# Designing a minibinder for an SDR family oxidoreductase from unclassified Chloroflexota

Target sequence: MDLGLKGKTALVAAASKGLGRAIAEEFAREGSRVALCSREEAAITAAAKEIERRTGNREVLPIAADLATPEGCESFVQLALSRFGAIDILIVNAGGPPPGRFDDLDDAAWQKAVELTLFSAVRLTRMVLPQMRKQGGGSIVYSTSTSVRQPTQYLNLILSNAIRAAVQGMMKTLSSDLAKDGVRVNAVQPGRIATDRLVQLDADTARRQGTSPDEVRRRYESTVIPMGRYGTPEEYAAAVVFIASPKASYIAGVSLQVDGGMLMSMF

Starting binder sequence: VTRFRRPDDDDPDYVYIGVRVRYRDGDEIKSELYAIPKDIDNDTKDDVVEEALEAFREEHPGIEPISVRLAIS

All structures and binding effects described here are computed, and none has been observed in an experiment.

## 1. L33I

What does L33I do to the starting design?

It is predicted to leave binding about the same, so the starting design remains the running best. In the binder's third strand, Leu33 rests against Gln78 and Leu79 of a target helix. Isoleucine, equally hydrophobic but branched nearer the backbone, keeps Gln78 and trades Leu79 for Glu74, apparently an even exchange.

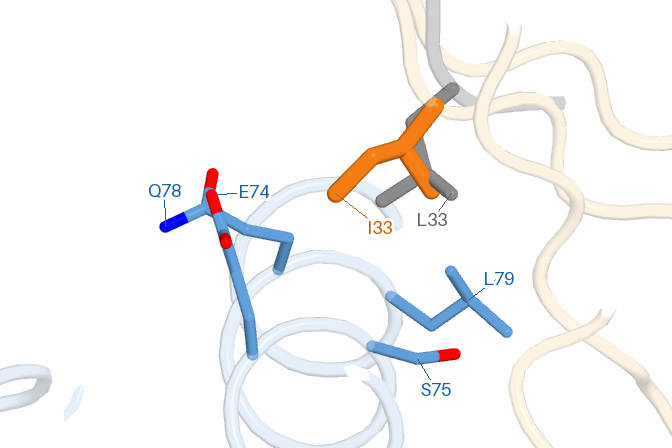
L33I, with the old side chain in gray, the new one in orange, and target Glu74, Ser75, Gln78 and Leu79 in blue. Throughout, dashed lines are the polar contacts of just the one model drawn; some don't hold up in repeat predictions, and the text doesn't count them.

## 2. F4M and A71M

How does a mutant with F4M and A71M compare?

The pair is predicted to strengthen binding, and this mutant becomes the running best. In the binder's first strand, Phe4 contacts target Leu61, Leu79, Ser82 and Arg83, whereas the slimmer methionine keeps only Ser82 and Arg83. In a binder loop, Met71 gives up alanine's backbone hydrogen bond to target Asp66 but reaches target Glu71. That longer reach may help, though this mutant cannot separate the edits.

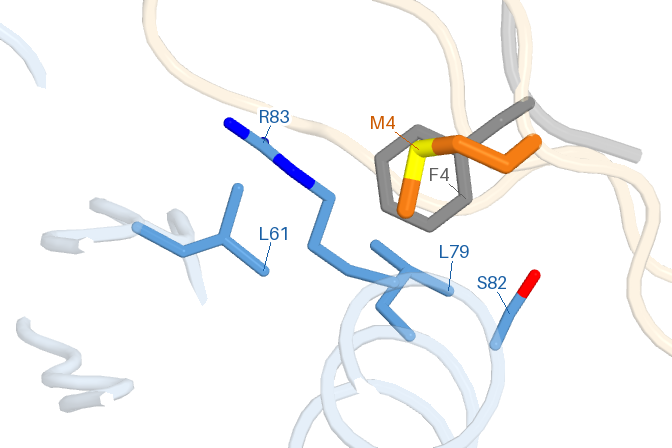
F4M beside target Leu61, Leu79, Ser82 and Arg83.

## 3. Y14T

What follows from Y14T, in the binder's second strand?

This edit is predicted to weaken binding greatly, and the running best stands. Tyrosine and threonine both merely graze target Thr45 and Pro62, so the contacts do not explain the loss. The aromatic ring may support the binder's own fold or position its strand.

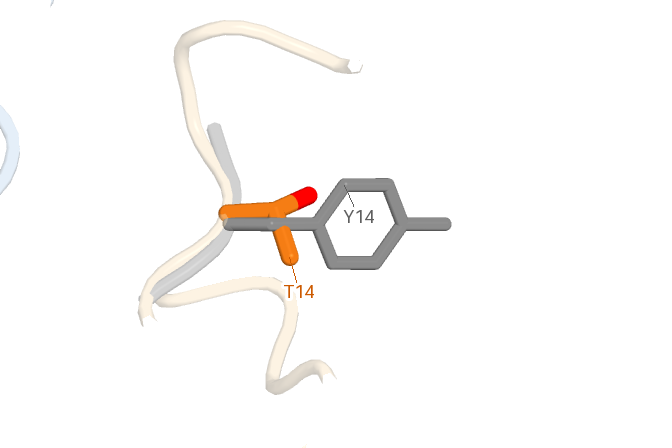
Y14T, with no target residue near enough to be drawn.

## 4. T2S, Y16V, I40N and K45N

What is the joint effect of T2S, Y16V, I40N and K45N?

Together they are predicted to weaken binding sharply and are set aside. Binder Thr2, in the first strand, lies against target Gln78, Leu79 and Ser82; serine, lacking the methyl group, only brushes Ser82. Val16 preserves the second strand's contact with target Leu61 and its backbone hydrogen bonds to Pro62 and Ala64.

In a binder loop, Asn40 gains a hydrogen bond to target Thr45 but loses isoleucine's contact with Ala42. Binder helix position 45 hardly reaches target Glu41 with either side chain. Reduced nonpolar contact is a plausible cause, but no single edit can be blamed.

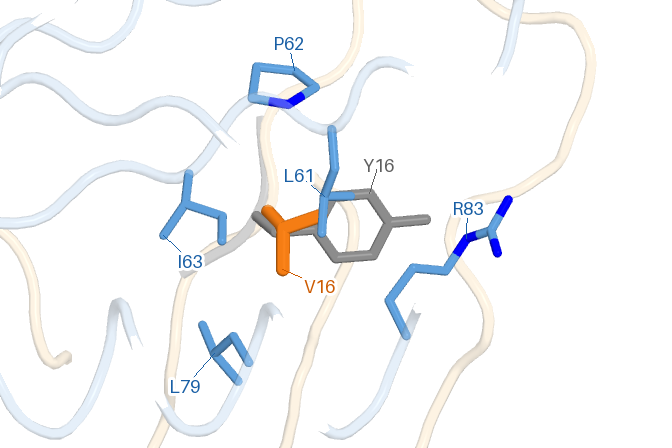
Y16V near target Leu61, Pro62, Ile63, Leu79 and Arg83.

## 5. P12E, D13N, L33I and V49K

Where do P12E, D13N, L33I and V49K take the design?

The combination is predicted to strengthen binding, making a new running best. In a binder loop, Glu12 comes faintly within reach of target Lys49, where proline had no lasting contact. Neutral Asn13 gives up aspartate's salt bridge to that lysine and loosens its contact with target Thr45. Ile33 again trades target Leu79 for Glu74, while binder helix position 49 stays clear of the target.

Elsewhere, binder Met71 gains contact with target Glu74, and binder Arg6 no longer sits close to the like charge of target Arg83. These shifts may contribute, but the gain belongs to the set as a whole.

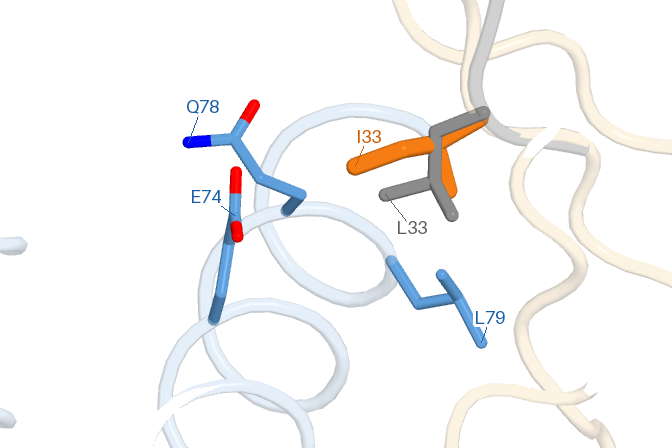
L33I facing target Glu74, Gln78 and Leu79.

## 6. Y14R and I33S

How does binding respond to Y14R with I33S?

The mutant is predicted to weaken binding severely and is not kept. Binder Arg14 skims target Thr45 and Pro62 just as tyrosine does. Small, polar Ser33 loses isoleucine's contacts with target Glu74 and Gln78. That lost packing could matter, but so could removing Tyr14, which is costly by itself in mutant 3.

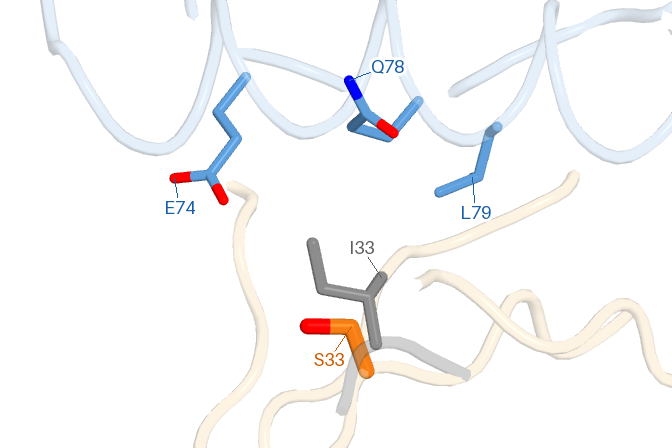
I33S opposite target Glu74, Gln78 and Leu79.

## 7. T2Y

What happens with T2Y alone?

Tyrosine here is predicted to weaken binding, so Thr2 stays. In the running best, binder Thr2 contacts target Gln78, Leu79 and Ser82 and makes a backbone hydrogen bond with Ser82. Tyr2 retains only Gln78, suggesting that its ring is too bulky to settle against this stretch of helix.

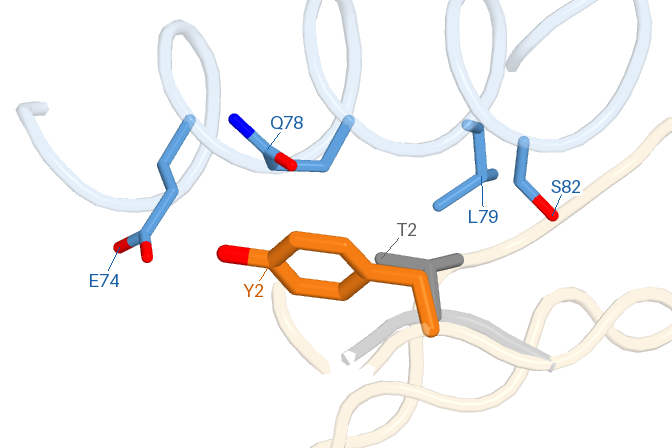
T2Y alongside target Glu74, Gln78, Leu79 and Ser82.

## 8. I40L

Does I40L change anything?

Predicted binding is essentially unchanged, and the running best keeps Ile40. Both binder side chains lie against target Ala42 and Thr45, and leucine also reaches Glu41. This helix surface seems to accept either hydrophobic shape, with no evident reward for the added contact.

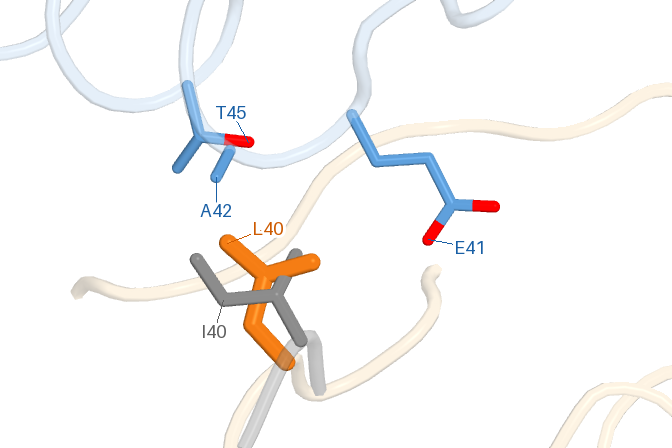
I40L next to target Glu41, Ala42 and Thr45.

## 9. E12Q, K38Y, I40N and M71Y

What comes of combining E12Q, K38Y, I40N and M71Y?

These edits are predicted to weaken binding drastically and are dropped. The mutant has no reliably modelled placement on the target, so only the old contacts can be described. Binder Glu12 is marginal, but Lys38, in the third strand, forms a salt bridge with target Glu41. Binder Ile40 covers target Ala42 and Thr45, and Met71 lies along target Glu71, Glu74 and Ser75. Disturbing these separate anchors at once may be too much.

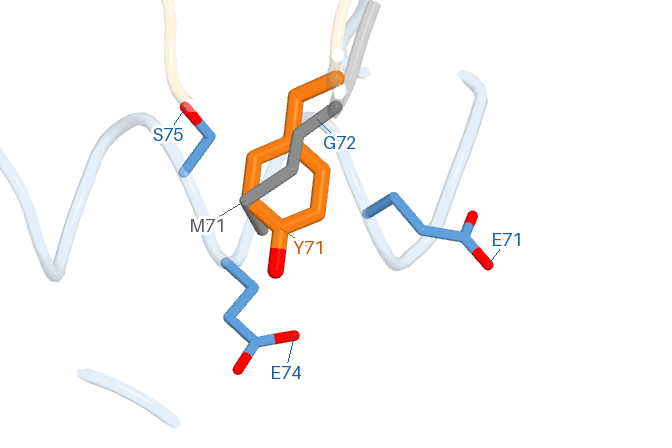
M71Y with target Glu71, Gly72, Glu74 and Ser75.

## 10. Y16R

How does Y16R fare?

It is predicted to weaken binding, leaving the running best in place. Binder Arg16 keeps tyrosine's contact with target Leu61 and the backbone hydrogen bonds to Pro62 and Ala64, and it adds contact with Ile63. However, it brings a positive charge close to target Arg83, and repulsion is a likely cost. Binder Met4 also loses target Ser82, and Ile33 loses Gln78.

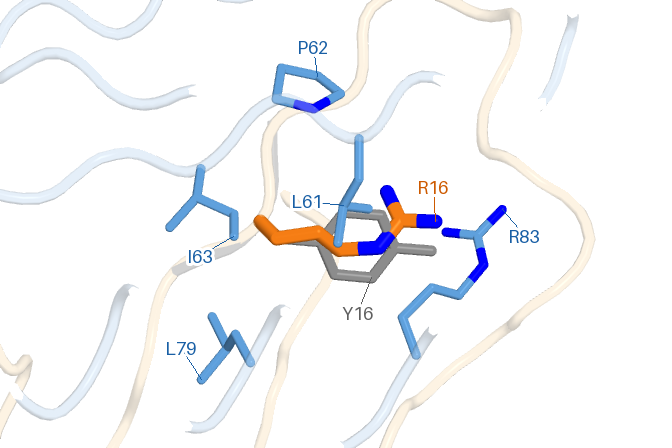
Y16R among target Leu61, Pro62, Ile63, Leu79 and Arg83.

## 11. T2I and Y14F

What is the result of pairing T2I with Y14F?

This mutant is predicted to weaken binding and is not carried forward. Binder Ile2 maintains threonine's contacts with target Gln78, Leu79 and Ser82 but lacks the backbone hydrogen bond to Ser82. Binder Phe14, without tyrosine's hydroxyl, still only grazes target Thr45 and Pro62. Either isoleucine's extra bulk or the missing hydroxyl could be responsible.

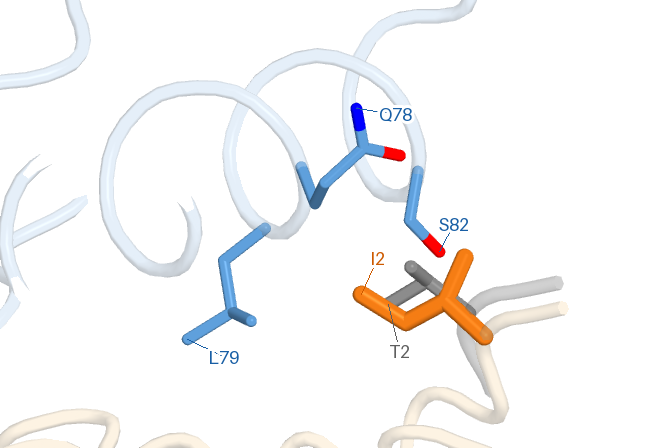
T2I against target Gln78, Leu79 and Ser82.

## 12. T2V

What effect does T2V have?

Valine is predicted to strengthen binding, and this mutant takes over as the running best. Binder Val2 keeps target Gln78 and Ser82 but loses Leu79 and the backbone hydrogen bond, so the contacts alone do not account for the gain. Valine matches threonine's shape with a methyl in place of the hydroxyl. A compact, nonpolar side chain may suit this position better.

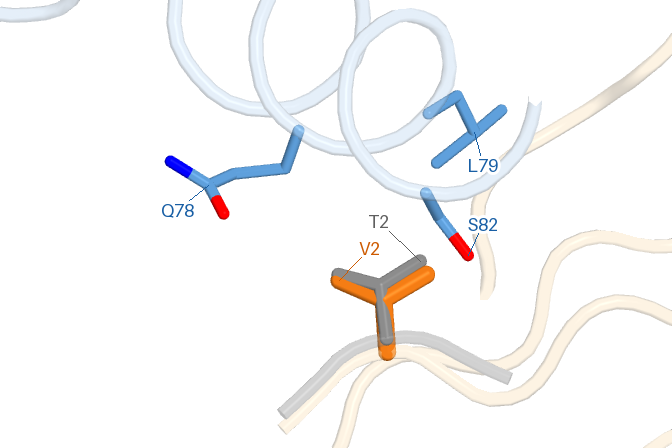
T2V beside target Gln78, Leu79 and Ser82.

## 13. M4E and M71Y

How do M4E and M71Y act together?

They are predicted to weaken binding greatly, so both methionines stay. Binder Glu4 forms a salt bridge with target Arg83 but loses Ser82. Binder Tyr71 still contacts target Glu71 and Ser75, and now meets Glu74 through a hydrogen bond. Target Arg83 also gains a hydrogen bond from binder Tyr16 and has the like-charged Arg6 against it. The new polar bonds may not repay that repulsion and the cost of shedding water, though neither edit is isolated.

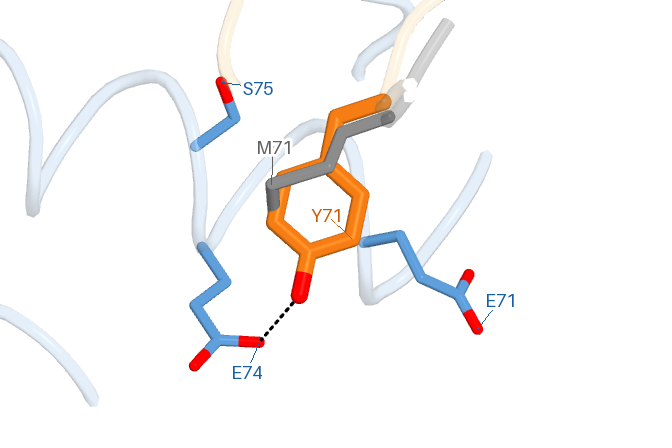
M71Y near target Glu71, Glu74 and Ser75.

## 14. Y14V and M71E

What does the mutant carrying Y14V and M71E show?

Binding is predicted to weaken sharply, and the running best holds. Binder Val14 is as peripheral to target Thr45 and Pro62 as tyrosine. Glutamate at binder position 71 keeps contact with target Glu71 and Ser75 but loses Glu74, and binder Ile33 loses target Gln78. A negative charge probably suits this acidic patch poorly, although replacing Tyr14 could explain the drop too.

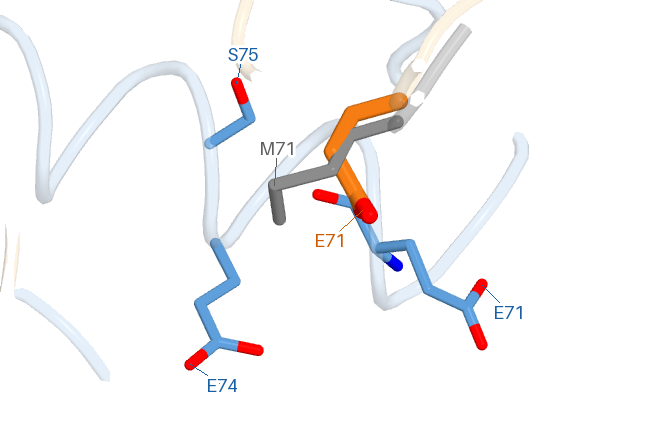
M71E facing target Glu71, Glu74 and Ser75.

## 15. I40L and M71A

What happens when I40L accompanies M71A?

The pair is predicted to weaken binding greatly and is discarded. Binder Leu40 again adds target Glu41 to Ala42 and Thr45. Binder Ala71 recovers the backbone hydrogen bond to target Asp66 but abandons Glu71, Glu74 and Ser75. Since I40L alone makes little difference in mutant 8, losing methionine's reach along the helix is the likely cause.

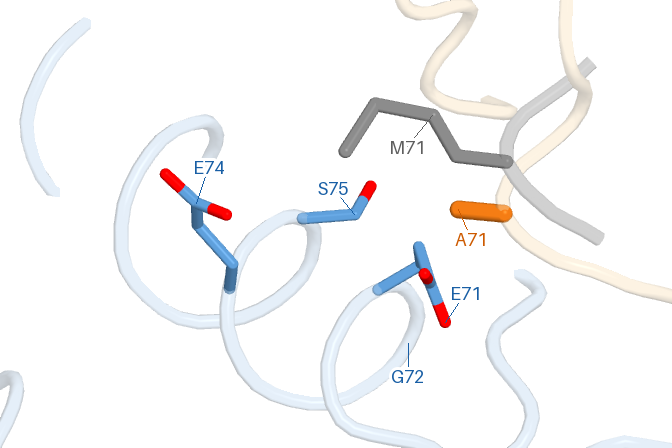
M71A with target Glu71, Gly72, Glu74 and Ser75.

## What the target wants from a binder

The overall best is mutant 12, which carries T2V, F4M, P12E, D13N, L33I, V49K and A71M. It is predicted to bind far more strongly than the starting design, with a confidently modelled interface.

Final binder sequence: VVRMRRPDDDDENYVYIGVRVRYRDGDEIKSEIYAIPKDIDNDTKDDVKEEALEAFREEHPGIEPISVRLMIS

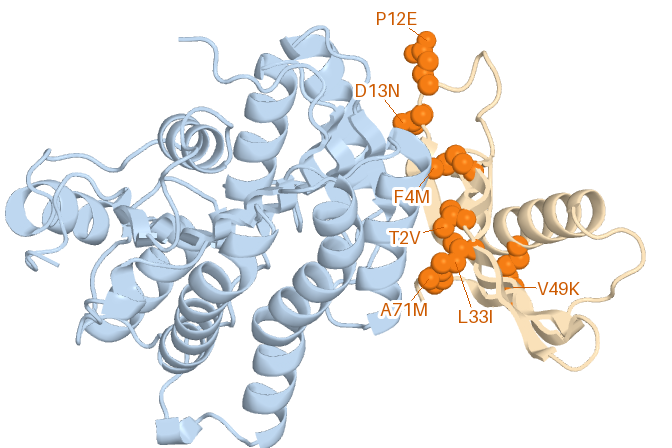
The whole final complex, with the target in pale blue, the binder in pale orange and side chains that differ from the start as orange spheres.

The predictions favor a binder strand paired with the target's own, with Tyr16 making backbone hydrogen bonds to target Pro62 and Ala64, and Val15 and Ile72 adding hydrophobic contact nearby. Along the target helix from Glu71 to Arg83, they favor nonpolar binder side chains: compact valine at 2, isoleucine or leucine at 33, and long, flexible methionine at 71. Met4 and Ala35 also line this helix, though neither is tested alone.

Binder position 40 accepts isoleucine or leucine against target Ala42 and Thr45. Salt bridges from binder Arg20 to target Glu74 and from Lys38 to Glu41 persist in the final model, with their individual value untested.

The predictions argue against a bulky ring at binder position 2, a positive charge at 16 near target Arg83, and probably a short or acidic residue at 71. They also favor keeping Tyr14: despite its faint contact with the target, every mutant that replaces it is predicted to bind more weakly.